Recognition of an archaeal winged helix protein by a nanobody

The target is an ArnR1-like winged helix-turn-helix domain-containing protein from a Candidatus Woesearchaeota archaeon. The site is largely helical, with hydrophobic side chains lying beside acidic and polar ones.

Target sequence, which may be one domain of the protein: MTSLEGKDLELFCKTAKTIFKKGHLTFDAILRFIGSKNHRQDRKTLEKLHKLGLIVKHRTDTYELSSIGRMFSMDQCEWFKERK

Starting nanobody: QVQLVESGGGSAQPGGSLRLSCAVSGSTSGVAVIGWFRQAPGKQRELVARIYLRVNFKNYADSVKGRFTISRDNGWNTVYLQSNSLKPEDSAVYYCNVVTPRDDGLVLPEYWGQGTQVTVSS

Predicted starting complex, target first:
């Protein structure tokens, strides 16, 4: 049983915003754009997002939001709610 | 394919409770999100509650927070909406909705039930 709470949810919302604005990105690019202070730890969280099906991997090792990821970001992330 | 059957609707007094059930059958292995929506006459269908199965997270519309609880039966493909402290503005047809992402997670097929009426007297 895996849940997405606290810092992991916060990282997801930053990732979703970055992908929405910049398009498909590698993990390294995502980490740079969100201003990650601990790449090793934050990379583990990005791997978790992929395992949960919130982001999907392209053949070029870039990632985008899955359909479920988009729904979840619309429900949970403040930047998405403000666009209403 | 996936088939949904709602039950448990009916009439209630203000402050009362109802428990709605959604039986999910068919090809259910890919189900990722289950939710409840409602539509009152002359209004657009609105989200009431949903549960993200893999993330194990529940989301509620502001209008029902603290009063409604979405849950599921671990031994059955049944999802519930426990609706407490009912108000006349909760009167609507309630629909169960299931999302089964296909292919690389980019396609979002949805399935809807037939609806069950909830009427809260004024």
């Amino acid at each position: 049983m895996t849940s997405l709470e606290g810092k992991d949810l916060e990282l997801f919302c930053k990732t979703a915003k970055t992908i929405f604005k910049k398009g498909h990105l590698t993990f390294d690019a995502i980490l740079r754009f969100i201003g990650s202070k601990n790449h090793r730890q934050d990379r583990k969280t990005l791997e978790k997002l992929h395992k949960l099906g919130l982001i999907v991997k392209h053949r070029t090792d870039t990632y985008e939001l899955s359909s479920i990821g988009r729904m979840f970001s619309m429900d949970q992330c403040e930047w998405f709610k403000e666009r209403k | 394919q996936v088939q949904l059957v709602e039950s448990g609707g009916g009439s209630a007094q203000p402050g009362g409770s109802l428990r709605l059930s959604c039986a999910v059958s068919g090809s259910t292995s890919g189900v990722a999100v289950i939710g409840w929506f409602r539509q009152a006459p002359g209004k657009q269908r609105e989200l009431v509650a949903r549960i993200y199965l893999r993330v194990n997270f529940k989301n509620y519309a502001d209008s029902v927070k603290g009063r409604f609880t979405i849950s599921r039966d671990n031994g059955w493909n049944t999802v519930y909406l426990q609706s407490n402290s009912l108000k006349p503005e909760d009167s609507a047809v309630y629909y169960c909705n299931v999302v089964t992402p296909r292919d690389d997670g980019l396609v979002l097929p949805e399935y809807w039930g037939q609806g069950t009426q909830v009427t809260v007297s004024s």

Residues are numbered sequentially along each chain, not by an antibody scheme. All structures and effects come from comparing computed models, and none is measured.

At the center of the site, a target helix presents Ile68, Met71, Phe72 and Asp75. Tyr52, in the binder's CDR2 loop, rests against all four, while binder Arg50 forms a salt bridge with Asp75. The CDR3 loop covers the start of the helix around target Ser67.

The first variant, Phe57Thr, is predicted to boost binding and becomes the current lead. Threonine lies against target Phe72 and Gln76, as the ring did. Binder Val55 gains contact with target Leu52, although some contacts elsewhere lapse, including the hydrogen bond from binder Asn59 to Gln76. A small side chain with a methyl and a hydroxyl may suit this partly polar spot.

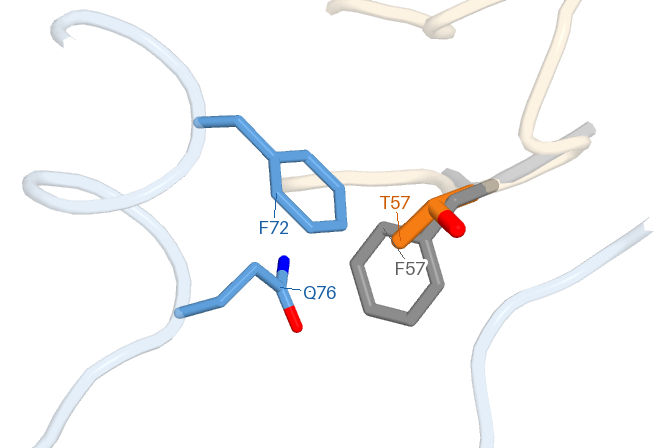
Phe57Thr beside target Phe72 and Gln76, with the old side chain gray, the new one orange and target residues blue. Only one of the repeated predictions is pictured each time, with dashes for its possible hydrogen bonds; the discussion ignores those that don't recur across predictions.

Arg50Ile+Asn59Tyr is predicted to diminish binding greatly. The nanobody adopts a different pose, with Ile50 against target Ile68 and Phe72. Binder Tyr59 still hydrogen-bonds to target Asp75, but the salt bridge is gone. Losing that charge pair is a plausible cause, though the two edits cannot be separated.

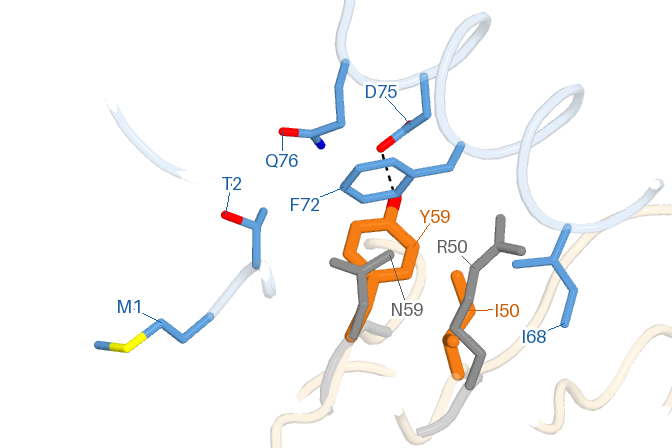
Arg50Ile+Asn59Tyr near target Ile68, Phe72 and Asp75, with the old binder laid onto the new pose.

With Arg54Lys+Val55Pro+Thr57Ile+Pro101Thr, predicted binding falls sharply. Binder positions 55 and 101 keep their partners, but Ile57 loses target Gln76, and binder Leu108 leaves target Ser67. These modest losses do not readily explain so large a drop.

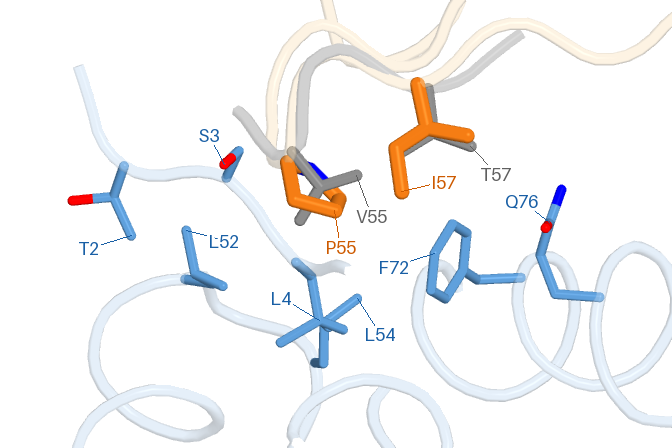
Val55Pro and Thr57Ile near target Leu52, Phe72 and Gln76.

Val33Phe, in CDR1, severely diminishes predicted binding. The valine sits against target Ile68, whereas the variant has no reliable placement on the target. There may be too little room for an aromatic ring.

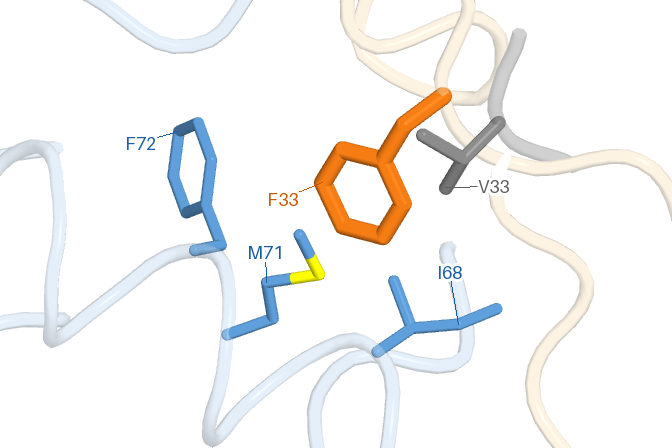
Val33Phe with target Ile68, Met71 and Phe72.

Tyr52Met is expected to diminish binding. Methionine still meets target Ile68, Met71 and Phe72, but it loses contact with Asp75, along with the tyrosine's hydrogen bonds to that residue and to the helix backbone. A flexible chain probably covers this surface less well than a flat ring.

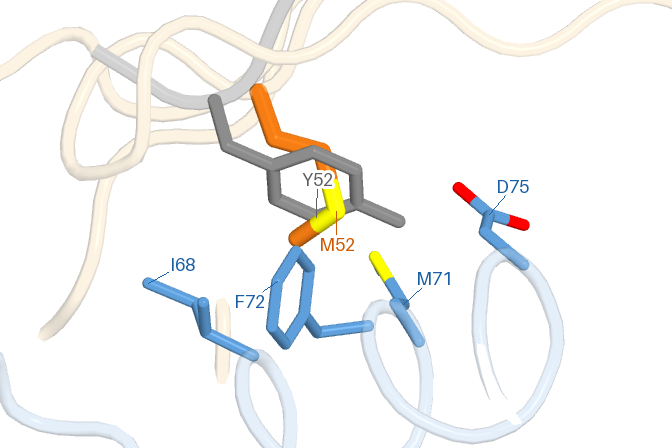
Tyr52Met among target Ile68, Met71, Phe72 and Asp75.

Arg50Leu brings a large fall in predicted binding. Arginine lies against target Met71 and pairs with Asp75, and with leucine no dependable pose emerges. This single edit suggests that hydrophobic bulk cannot replace the long, positively charged side chain.

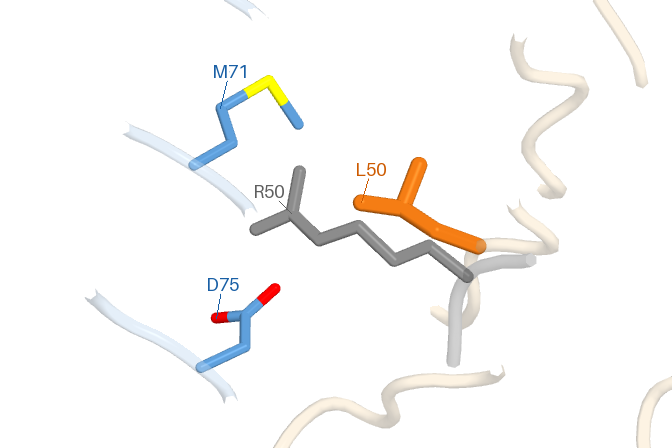
Arg50Leu beside target Met71 and Asp75.

Thr57Ile diminishes modelled binding. Isoleucine keeps target Phe72 but gives up Gln76, and a new contact between binder Val55 and target Leu4 does not compensate. Threonine has now outperformed two larger hydrophobic residues, consistent with a preference for something small and polar beside the glutamine.

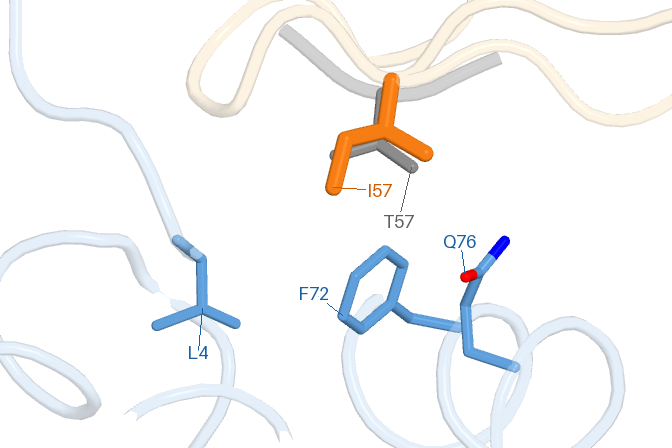
Thr57Ile near target Leu4, Phe72 and Gln76.

Tyr52Phe leaves predicted binding about the same, so the current lead keeps tyrosine. Phenylalanine forfeits the hydrogen bonds yet still covers target Ile68, Met71, Phe72 and Asp75. The ring therefore seems to contribute more than the hydroxyl.

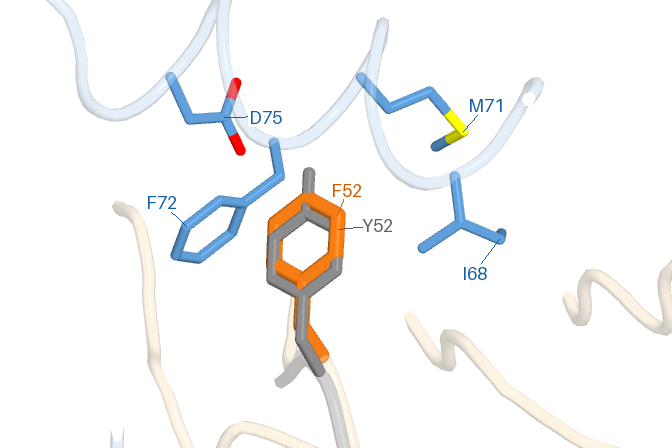
Tyr52Phe with target Ile68, Met71, Phe72 and Asp75.

Tyr52Pro is predicted to diminish binding steeply. Of the tyrosine's target partners only Phe72 remains, and new hydrogen bonds elsewhere, to target Leu4 and Ser67, do not make up the loss. Proline is probably too short to span the patch and may also distort the loop.

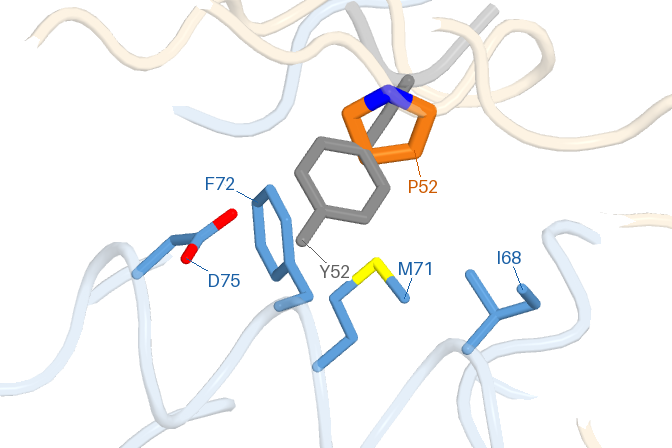
Tyr52Pro beside target Ile68, Met71, Phe72 and Asp75.

Pro101Leu makes little difference to computed binding and is not retained. Both side chains rest on target Ile68, so extra hydrophobic bulk appears to add nothing at this CDR3 position.

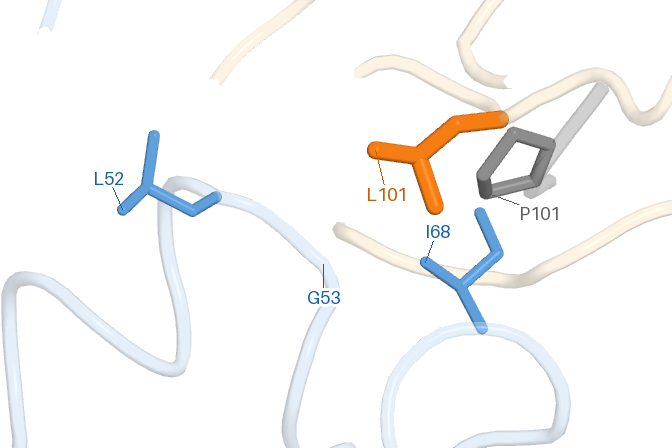
Pro101Leu near target Leu52, Gly53 and Ile68, with the old binder laid onto the new pose.

For Tyr52Ile+Leu106Lys, the prediction is diminished binding. Binder Lys106 gains a salt bridge with target Glu64, but Ile52 reaches only target Met71 and Phe72 and lacks the tyrosine's hydrogen bonds. The missing ring may outweigh the new charge pair, whose value alone is untested.

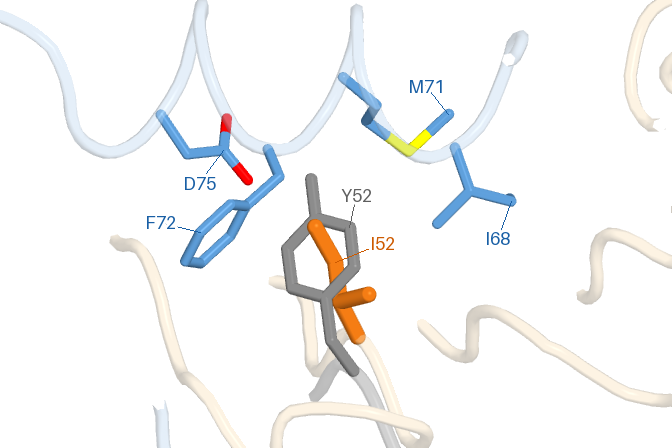
Tyr52Ile among target Ile68, Met71, Phe72 and Asp75.

Tyr52Gly+Leu53Gln+Arg54His+Thr57Asn is expected to diminish binding greatly. The variant cannot be placed with confidence, leaving its contacts unknown. Removing the ring that covers the target helix is a likely contributor, but the other CDR2 edits may share responsibility.

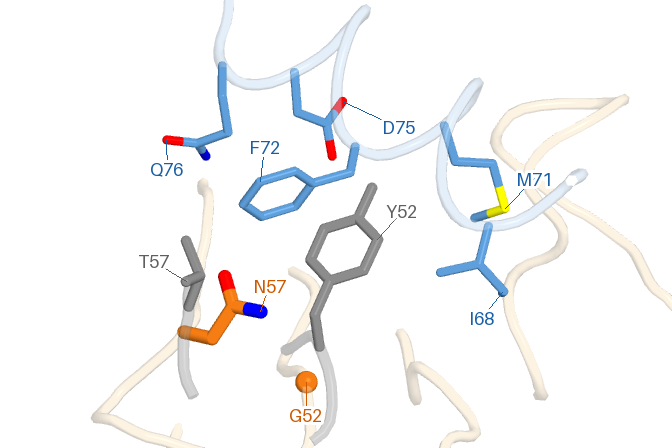
Tyr52Gly and Thr57Asn near target Met71, Phe72, Asp75 and Gln76, with the variant laid onto the earlier design's pose.

Tyr52Trp+Asn56Asp+Gly105Leu+Leu106Tyr diminishes predicted binding. Tryptophan covers the same target residues as tyrosine, without the hydrogen bonds. Binder positions 105 and 106 lose their backbone hydrogen bonds to target Ser67, which binder Asp103 engages instead. The cost could lie in the larger ring, the altered CDR3 contacts or the added charge.

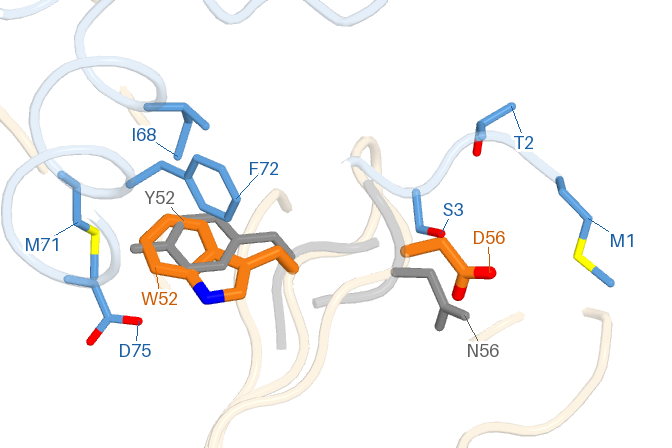
Tyr52Trp and Asn56Asp with target Thr2, Ser3, Met71, Phe72 and Asp75.

Arg54Ser+Val55Ala is also predicted to diminish binding. Binder Ser54 settles against target Leu52, which the arginine only grazed, while Ala55 loses Leu52 and keeps target Phe72. The exchange may leave this hydrophobic patch less well covered, though neither edit is tested alone.

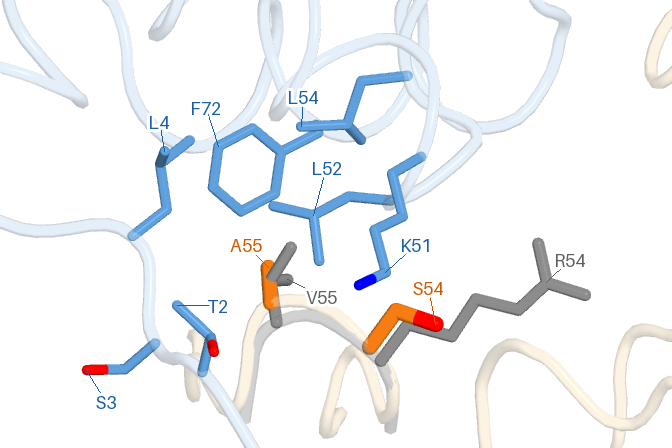
Arg54Ser+Val55Ala near target Lys51, Leu52, Leu54 and Phe72.

Pro101Thr boosts predicted binding and joins the current lead. Threonine touches target Ile68 just as proline and leucine do, so the contacts do not explain the gain. The same edit appeared earlier in an unfavorable combination, which shows how a group can hide a useful member.

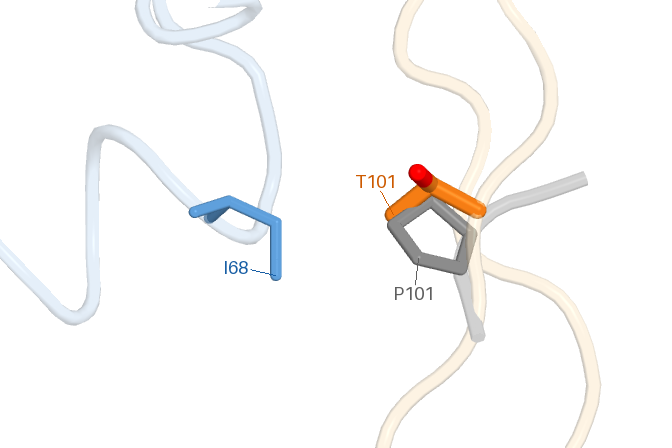
Pro101Thr beside target Ile68.

Val55Thr+Pro109Val is predicted to boost binding further, and both edits are carried forward. Binder Thr55 keeps target Leu52 but releases Leu54 and Phe72, and binder position 109 has no lasting contact before or after. Elsewhere, binder Arg54 gains a hydrogen bond to the backbone of target Lys51, while binder Thr57 and Val99 pick up target Gln76 and Met71, respectively. The benefit may thus be indirect, arising from how the loops sit.

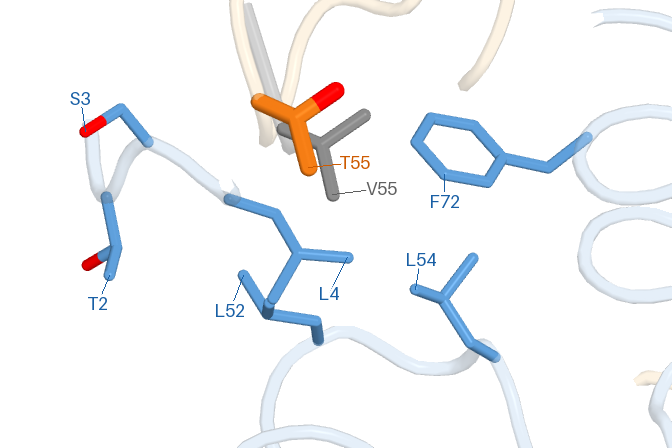
Val55Thr near target Leu52, Leu54 and Phe72.

With Arg54Lys+Thr55Pro, expected binding is essentially unchanged, and the current lead stands. Proline adds contacts with target Ser3, Leu4, Leu54 and Phe72, but lysine lacks the arginine's hydrogen bonds to the target backbone at Thr2 and Lys51. Binder Thr57 also loses target Gln76. Gains and losses plausibly cancel.

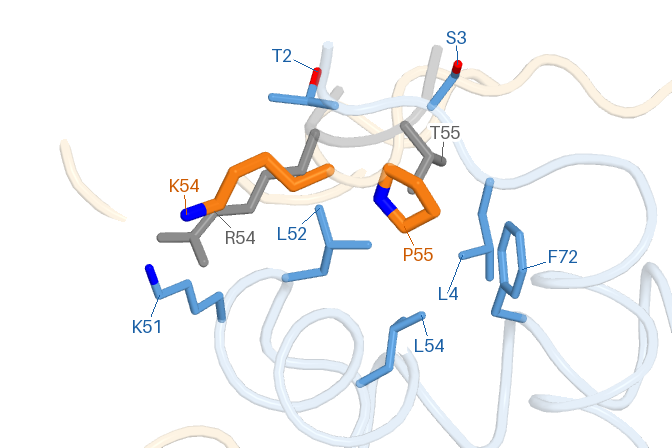
Arg54Lys+Thr55Pro with target Thr2, Leu4, Lys51, Leu52 and Phe72.

Thr55Ser+Arg102Val+Val107Ser+Leu108His boosts modelled binding and becomes the current lead. Binder Ser55 stays against target Leu52, and binder position 102 still makes no steady contact. His108 gives up the leucine's contact with target Met71 but adds a hydrogen bond to Ser67. Binder residues 106 and 107 lose their backbone bonds to that serine, and the Leu106 backbone turns to target Arg70. Histidine may suit this polar rim, but no single edit can be credited.

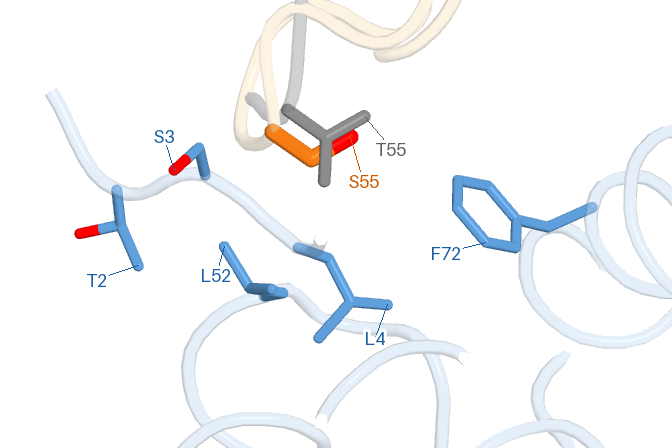
Thr55Ser near target Leu4, Leu52 and Phe72.

Arg50Gly is predicted to diminish binding drastically. Glycine has no side chain to meet target Met71 or pair with Asp75, and no trustworthy pose is found. As with leucine, the result points to arginine as an anchor.

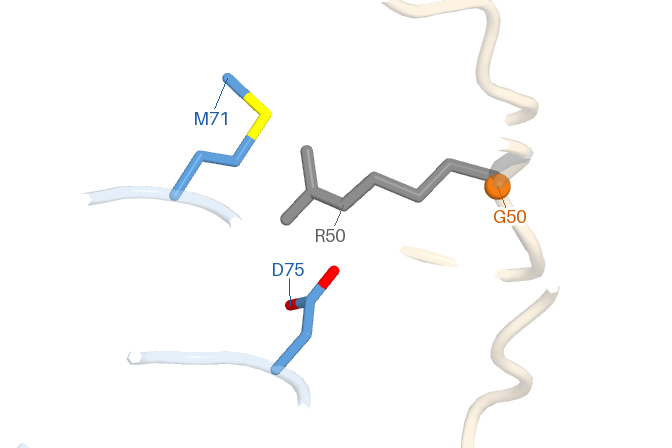
Arg50Gly beside target Met71 and Asp75, with the variant laid onto the earlier design's pose.

The best design overall differs from the start by Val55Ser+Phe57Thr+Pro101Thr+Arg102Val+Val107Ser+Leu108His+Pro109Val. Its interface is modelled with confidence, and it is predicted to bind far better than the starting nanobody.

Final sequence: QVQLVESGGGSAQPGGSLRLSCAVSGSTSGVAVIGWFRQAPGKQRELVARIYLRSNTKNYADSVKGRFTISRDNGWNTVYLQSNSLKPEDSAVYYCNVVTTVDDGLSHVEYWGQGTQVTVSS

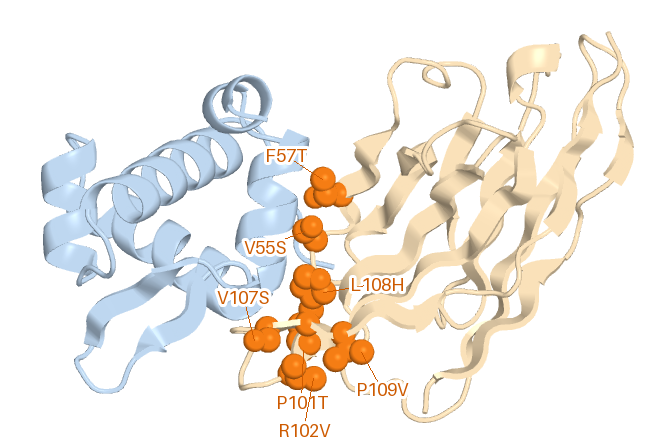
The whole final complex, with the target pale blue, the binder pale orange and side chains that differ from the start as orange spheres.

The predictions favor a binder built around Arg50, which pairs with target Asp75, and a tyrosine or phenylalanine at position 52, whose ring spans target Ile68, Met71, Phe72 and Asp75. Around these they favor compact side chains: Val33 and Thr101 against target Ile68, and Thr57 against target Phe72 and Gln76. At the rim, where the evidence comes from combined edits, the preferred designs place serine or threonine at binder position 55 by target Leu52, Arg54 by the backbone of target Lys51, and His108 by target Ser67.

The predictions disfavor replacing binder Arg50 with an aliphatic residue or glycine, removing the aromatic ring at 52, and putting bulky hydrophobic groups at 33 or 57. Contacts added elsewhere do not restore predicted binding in any variant that gives up that arginine or that ring.